A site made mostly of strands asks a binder to fit side chains of very different chemistry laid out next to one another. On SirA, the sporulation inhibitor of replication protein from Virgibacillus, nonpolar and aromatic groups lie among glutamines, histidines, lysines and arginines. The problem is to cover the greasy parts without leaving polar groups stripped of water and short of partners.

Target sequence: MDAYSIYWIKEEVAAHYFHKSNLLYHFFKDYRNDLSNDILKKQFNYITRSFPESRLISHIKNYYNNAFMLQFNGSQLIIHQKKTYISLHMDEKQLKFRCNSLQDAEEILFPMLRSFHSNLFITGRNVNNFGWISPIITSNHGNQSEQVLYSFL

Starting nanobody (VHH): QLQLVESGGGLVQAGGSMRLSCAASGTFIPIIMGWHRQAPGKQRELVARIIGDNTYYDDSVKGRFTISRDNTKNTVYLQMNSLKVEDTAVYYCAAFARRPGGDRDDLRDYWGQGTQVTVSS

Predicted starting complex, target first:
Amino acid sequence: MDAYSIYWIKEEVAAHYFHKSNLLYHFFKDYRNDLSNDILKKQFNYITRSFPESRLISHIKNYYNNAFMLQFNGSQLIIHQKKTYISLHMDEKQLKFRCNSLQDAEEILFPMLRSFHSNLFITGRNVNNFGWISPIITSNHGNQSEQVLYSFL
Amino acid sequence: QLQLVESGGGLVQAGGSMRLSCAASGTFIPIIMGWHRQAPGKQRELVARIIGDNTYYDDSVKGRFTISRDNTKNTVYLQMNSLKVEDTAVYYCAAFARRPGGDRDDLRDYWGQGTQVTVSS
Repeated sequence: MDAYSIYWIKEEVAAHYFHKSNLLYHFFKDYRNDLSNDILKKQFNYITRSFPESRLISHIKNYYNNAFMLQFNGSQLIIHQKKTYISLHMDEKQLKFRCNSLQDAEEILFPMLRSFHSNLFITGRNVNNFGWISPIITSNHGNQSEQVLYSFL
Repeated sequence: QLQLVESGGGLVQAGGSMRLSCAASGTFIPIIMGWHRQAPGKQRELVARIIGDNTYYDDSVKGRFTISRDNTKNTVYLQMNSLKVEDTAVYYCAAFARRPGGDRDDLRDYWGQGTQVTVSS
């Protein structure tokens, strides 16, 4: 299974790095590879927000109307539908998930996370993939609706 | 390391029944366990899964196969009834679990070595 981290980016930082997602990805990669680096730790704390675990759990329970699709196991949450499942682990400063494909994550995880907040940044842990969870909408369907292309994969 | 040991495979006539067992070694039973099968020349496919108390079955086995768990024995079962020739495959036990001695988010896929099920007409 592929492993991913999700960081909640502060509004100012997200706005600044919107078109510079590769720089943000390389920062998180460097941070993960050198946890003893005080400079990287200070930068990480500056650019990220803490996930409020109780609020996030409440959002998840409300979003998935059928609670039988959720299995809590300590800090691990399993979201499953038919033959597909996503394992989610909640930390203060990141969410970690594993999936067989990003199509599965797009189907059962990402819509819920988008309704929680738009400034979530996804980084691959064992794959070279990254991007914003919320799509970039550069046009509108009212005037002439256009689909925003995702910046990863 | 978490080890999965399958047993109960063999030869059975069509219409017969067979029960597969999968014992998980040395830990609490994983919350996510399942059975997959691979027929010759085909890709491995999910047959049944249990997540906590929730079960899933592939459409081809619904009503014929039952997955169950005995937490006191760290064992998962697959009861296979009304067997068909097309059920002939190697059956693999699978788990998705925390690596022993790893961080709490260090989750891995674990596979048994498989057991042959042959259904003769």

Residues are numbered sequentially along each chain, not by an antibody convention. Every structure and every verdict on binding here comes from computation, not from experiment. Each variant is built on the best design so far, the incumbent, and compared with it. The first incumbent is the starting nanobody, which the calculation cannot place on SirA with confidence.

## Variant 1: F96L/R104W/D105L

The CDR3 edits F96L/R104W/D105L are disfavored by the calculation. They remove two charges from the loop, take away one aromatic ring and add a larger one elsewhere. Neither this variant nor the incumbent has a reliable pose, so contacts cannot explain the difference.

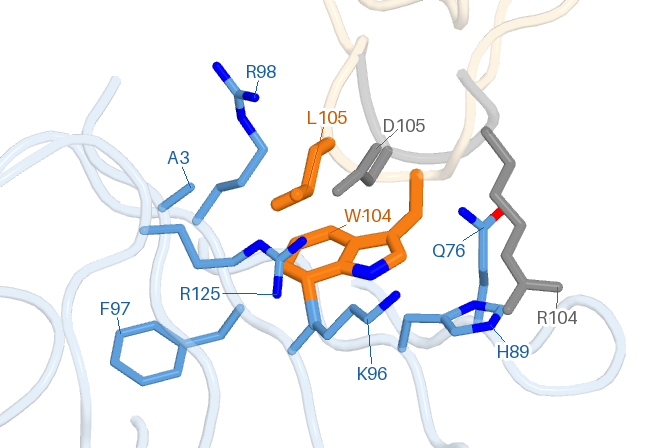
R104W and D105L near target H89, K96 and R98, with the old binder laid onto the new pose; old side chains are gray, new ones orange and target residues blue. Dashes in these pictures mark polar contacts in a single prediction; the text follows the consensus of the predictions, so the two can differ.

## Variant 2: I31H/I32L/N54S

I31H/I32L/N54S is predicted to bind more weakly. CDR1 receives a polar ring and a differently branched aliphatic group, while CDR2 trades an amide for a hydroxyl. The placement remains uncertain, and no single edit can be blamed.

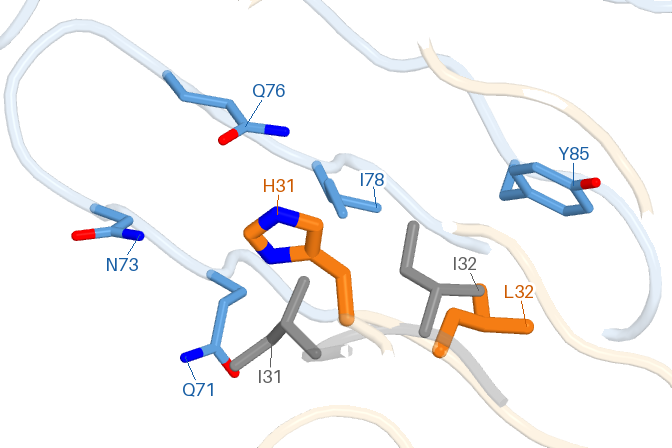
I31H and I32L with target Q71, N73, Q76, I78 and Y85.

## Variant 3: I31L/I51V/D106E

With I31L/I51V/D106E, one edit in each CDR, the nanobody is expected to be a weaker binder. Each side chain keeps its chemical class and changes only in length or branching. There is again no trustworthy interface to inspect, and the starting design stays.

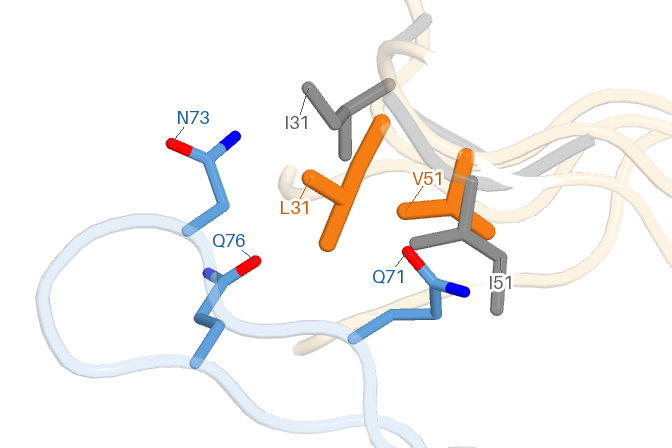
I51V and I31L near target Q71, N73 and Q76, with the old binder overlaid on the new pose.

## Variant 4: I32V/R104F/L107S

I32V/R104F/L107S is predicted to bind more tightly and becomes the incumbent. A defined pose now appears. In CDR1, V32 rests against target Y85. In CDR3, F104 lies against target S87, H89, K96, F97 and R98, and both F104 and S107 form backbone hydrogen bonds with target R98.

An arginine at binder position 104 would bring positive charge to an already basic patch, whereas phenylalanine can cover the hydrocarbon stems of lysine and arginine without repulsion. That is a plausible source of the gain, but the three edits arrive together and share the credit.

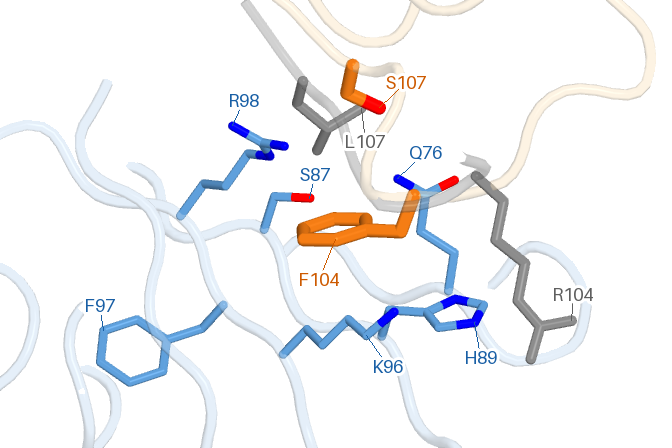
R104F and L107S near target S87, H89, K96, F97 and R98, with the old binder overlaid on the new pose.

## Variant 5: F104W/D105G/S107L

The calculation strongly disfavors F104W/D105G/S107L. In the incumbent, all three binder positions make backbone hydrogen bonds with target R98, and D105 also forms salt bridges with target K96 and R125. The variant can no longer be placed reliably. Glycine removes the charge and loosens the backbone, and tryptophan may be too bulky, but these effects are not separated here.

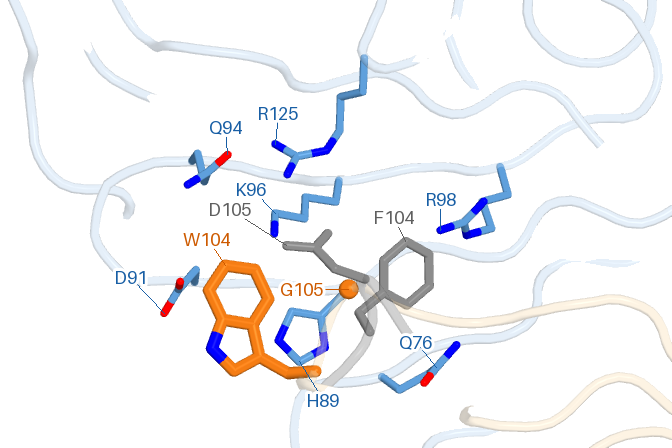
F104W and D105G with target H89, K96, R98 and R125.

## Variant 6: I29T

I29T is predicted to be tolerated, with essentially no change. Neither isoleucine nor threonine at this CDR1 position keeps a consistent contact with SirA, which probably explains the indifference. Elsewhere, binder I51 picks up target Q71 and binder F96 picks up target Y85, without net benefit. The edit is not carried forward.

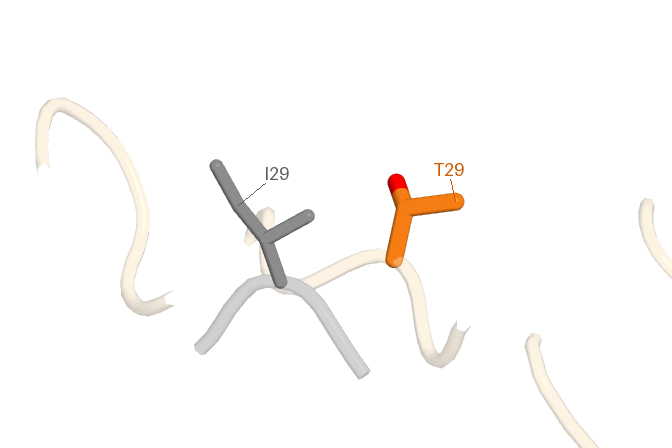
I29T, with no target residue near enough to be drawn.

## Variant 7: D105V

On its own, D105V is computed to be unfavorable. Valine cannot replace the salt bridges from this CDR3 aspartate to target K96 and R125, and the pose becomes uncertain. The single edit suggests that charge pairing helps hold the loop in place, a reading that also fits the glycine in variant 5.

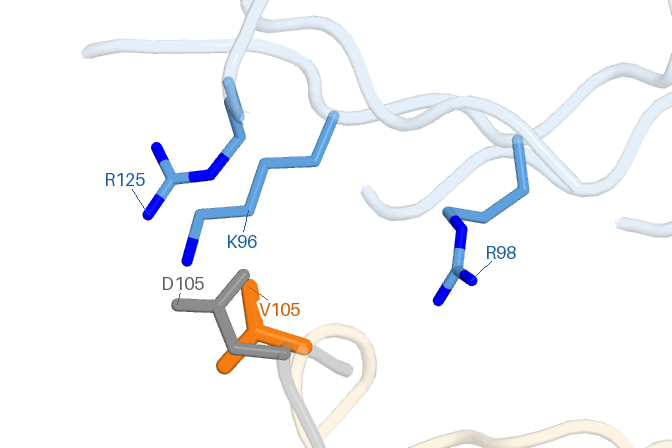
D105V with target K96, R98 and R125.

## Variant 8: G52L

G52L is predicted to be damaging. The CDR2 glycine only grazes target Q71, yet with leucine there the calculation finds no dependable pose. The position may lack room for a side chain, or the loop may need a backbone shape that glycine adopts easily. A residue with little contact is not necessarily free to change.

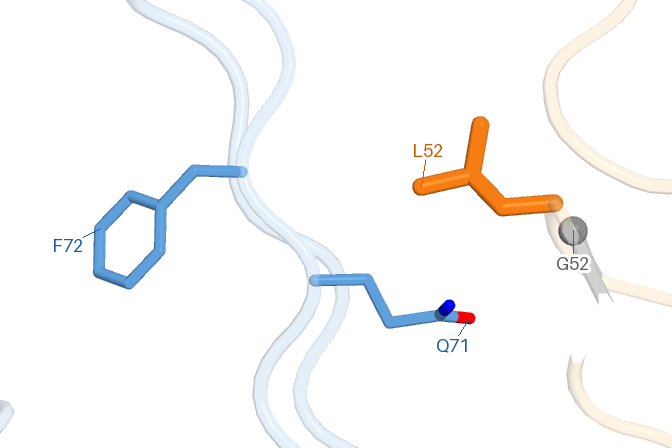
G52L with target Q71 and F72.

## Variant 9: S107Y

S107Y is favored by the calculation and is carried forward. Serine at this CDR3 position lies against target R98. Tyrosine keeps the backbone hydrogen bond to that residue while reaching target Q76 and H89, and it hydrogen bonds with Q76. A ring with a polar tip seems well suited to these neighbors.

The interface adjusts as well. Binder I31 moves from target I78 to Q71 and N73, and binder F104 loses contact with target K96 and F97, so the gain may not be purely local.

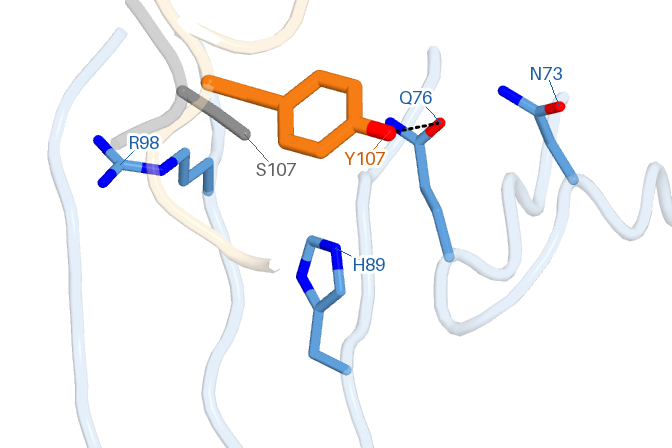
S107Y with target N73, Q76, H89 and R98.

## Variant 10: I31V/Y56P/Y107L

I31V/Y56P/Y107L is expected to be a stronger binder, and all three edits pass into the incumbent. In CDR1, V31 sits against target Q76 and I78, where isoleucine met Q71 and N73. In CDR2, P56 contacts target H80, where tyrosine lay on K82 and K83. In CDR3, L107 gives up the hydrogen bonds made by tyrosine and leans on target R98.

Binder V32 also gains target I78, binder I51 gains target M69, and binder R49 forms a hydrogen bond with target H80. The smaller side chains may let CDR1 and CDR2 settle onto the nonpolar part of the strands. Whether leucine itself improves on tyrosine at 107 cannot be told from this combination.

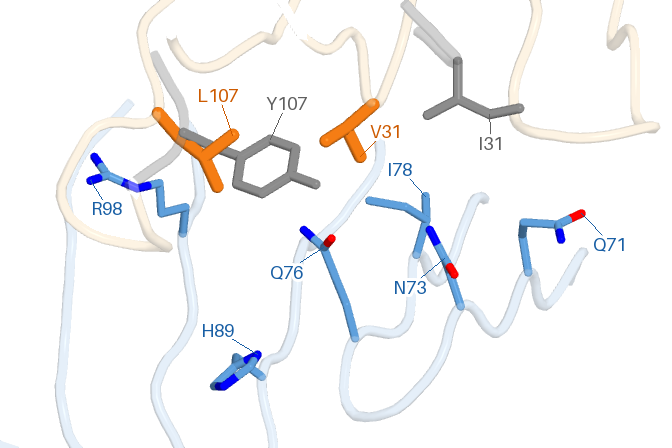
Y107L and I31V with target Q71, N73, Q76, I78, H89 and R98.

## Variant 11: F104R

F104R, which restores the starting residue, is predicted to bind far more weakly. Phenylalanine covers target H89, K96, F97 and R98 and makes a backbone hydrogen bond to R98, while arginine merely brushes target Q76. The disturbance spreads beyond CDR3: binder V32 leaves target Y85, and binder N54 loses its hydrogen bond to target Q71.

This variant isolates position 104. Lost aromatic packing and repulsion from the basic patch are both likely causes.

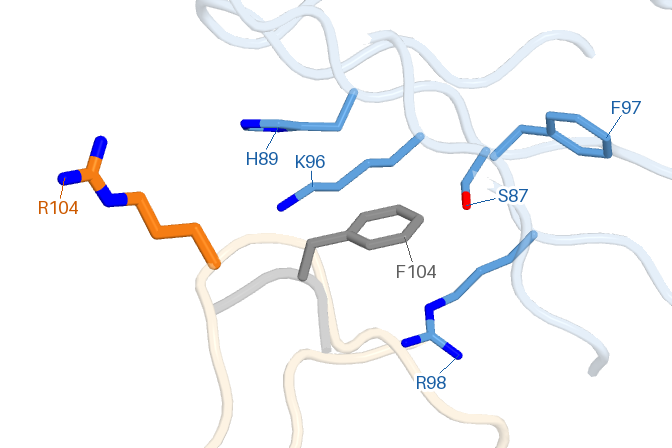
F104R with target S87, H89, K96, F97 and R98.

## Variant 12: V31I/F104R/L107Y

V31I/F104R/L107Y is computed to be highly unfavorable. Binder I31 keeps target I78 but not Q76, and binder Y107 lies on target Q76 in place of R98. Binder R104 again misses the patch that phenylalanine covers, only skimming target S75 and H89. Given variant 11, the arginine could account for the loss, and the accompanying edits do not rescue it.

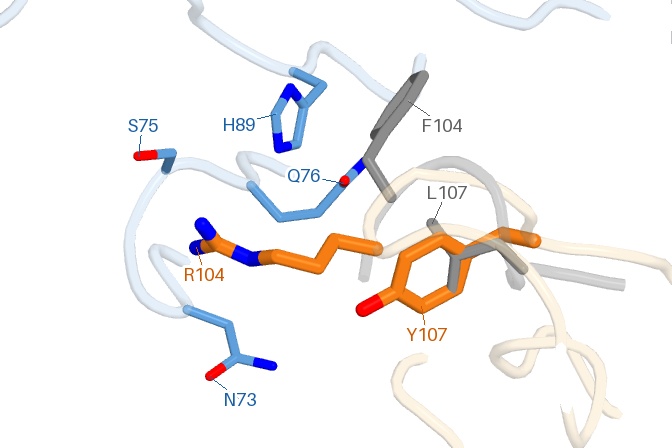
F104R and L107Y near target N73, S75, Q76 and H89, with the old binder overlaid on the new pose.

## Variant 13: N54F/P56G/L107D

Weaker binding is predicted for N54F/P56G/L107D. Binder N54 touches target M69 and hydrogen bonds with Q71; phenylalanine cannot make that side-chain bond and lies on target F68 and H80. Binder G56 barely reaches target K82 and K83, and binder D107 makes only glancing contact with target S87 and R98. An acid near arginine might seem attractive, but no salt bridge appears to replace the packing of leucine.

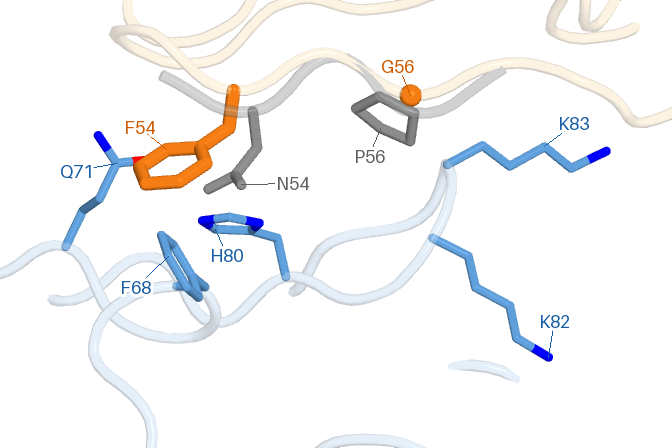
N54F and P56G near target F68, Q71, H80, K82 and K83, with the old binder overlaid on the new pose.

## Variant 14: V31L/N54D/D109N

V31L/N54D/D109N is predicted to be severely damaging. Binder L31 retains target I78 but loses Q76, and binder D54 moves from target M69 and Q71 to H80. In CDR3, the hydrogen bond from D109 to the backbone of target M1 gives way to faint contacts. Swapping amide and acid preserves size but changes charge and the ability to donate hydrogen bonds, which may matter at either position.

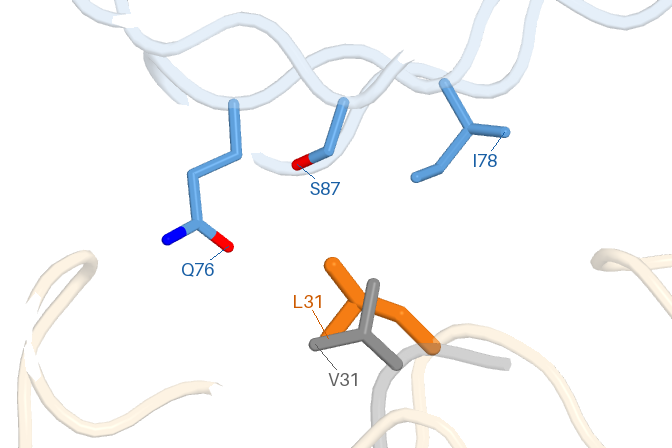
V31L with target Q76, I78 and S87.

## Variant 15: V32L/G52D/L107Y

V32L/G52D/L107Y is expected to be a much weaker binder. The incumbent sets V32 against target I78 and Y85 and L107 against target R98, whereas the variant has no credible pose. Tyrosine at 107 is compatible with a defined pose in variant 9, so suspicion falls on the longer side chain at 32 and, in view of variant 8, on the loss of G52.

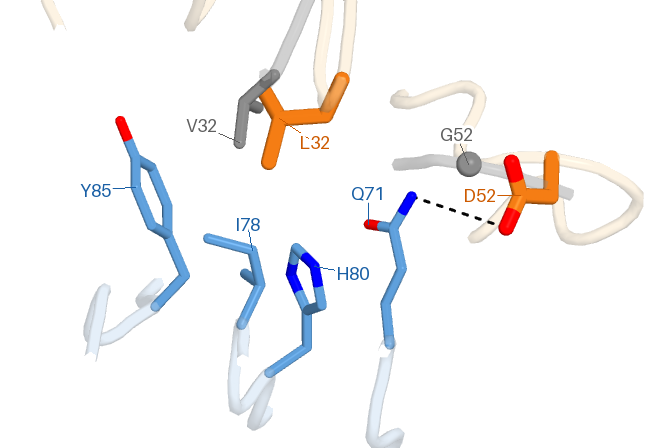
V32L and G52D with target Q71, I78, H80 and Y85.

## Variant 16: M33S/N54D/L107G

M33S/N54D/L107G is heavily disfavored by the calculation. Position 33 in CDR1 has no lasting contact with SirA before or after, so any effect there is probably indirect. Binder D54 touches target M69 and H80 but lacks the hydrogen bond to Q71, and binder G107 scarcely meets target R98. As in variant 14, binder V32, R49 and I51 lose interactions with target I78, H80 and M69, respectively. This hints at the shared N54D edit, though it is never tested alone.

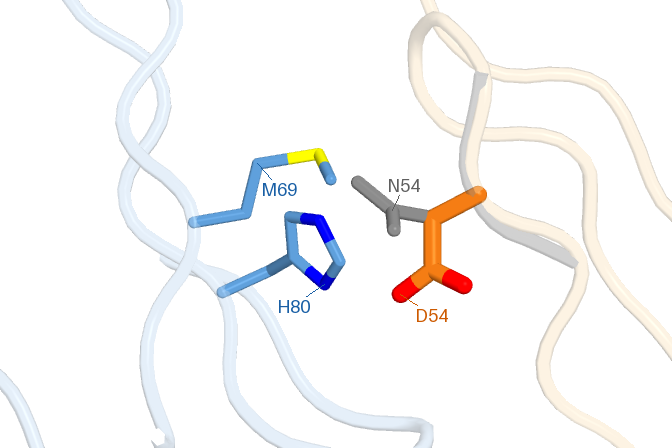
N54D near target M69 and H80, with the old binder overlaid on the new pose.

## The best design and what SirA asks of a binder

Variant 10 is the best of the series and is predicted to bind far more tightly than the start, with moderate confidence in its modelled interface. Its net edits are I31V/I32V/Y56P/R104F, since position 107 returns to leucine.

Final sequence: QLQLVESGGGLVQAGGSMRLSCAASGTFIPVVMGWHRQAPGKQRELVARIIGDNTPYDDSVKGRFTISRDNTKNTVYLQMNSLKVEDTAVYYCAAFARRPGGDFDDLRDYWGQGTQVTVSS

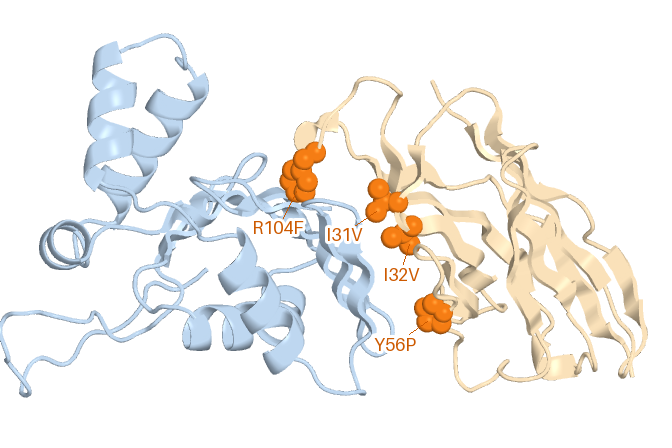
The whole final complex, with the target pale blue, the binder pale orange and the side chains that differ from the start as orange spheres.

In CDR3, the predictions favor an aromatic ring next to an acid: F104 over target H89, K96, F97 and R98, and D105 paired with target K96 and R125. Single edits support both choices. Position 107 accepts leucine against target R98 or tyrosine toward target Q76 and H89. Binder F96 adds packing around target Y85, and binder D109 holds the backbone of target M1.

In CDR1 and CDR2, the predictions favor compact side chains: V31 and V32 around target I78, P56 on target H80, a neutral amide at 54 for target Q71, and glycine at 52. Except for the glycine, these preferences rest on combined edits and are less certain. The modelled interface also uses binder I51 across target M69, Q71, I78 and H80, binder R49 at target H80, and a salt bridge from binder D58 to target K83.

The calculations argue most clearly against arginine at 104, loss of the acid at 105 and bulk at 52. More tentatively, they argue against aspartate or phenylalanine at 54, leucine at 31 or 32, and glycine or aspartate at 107.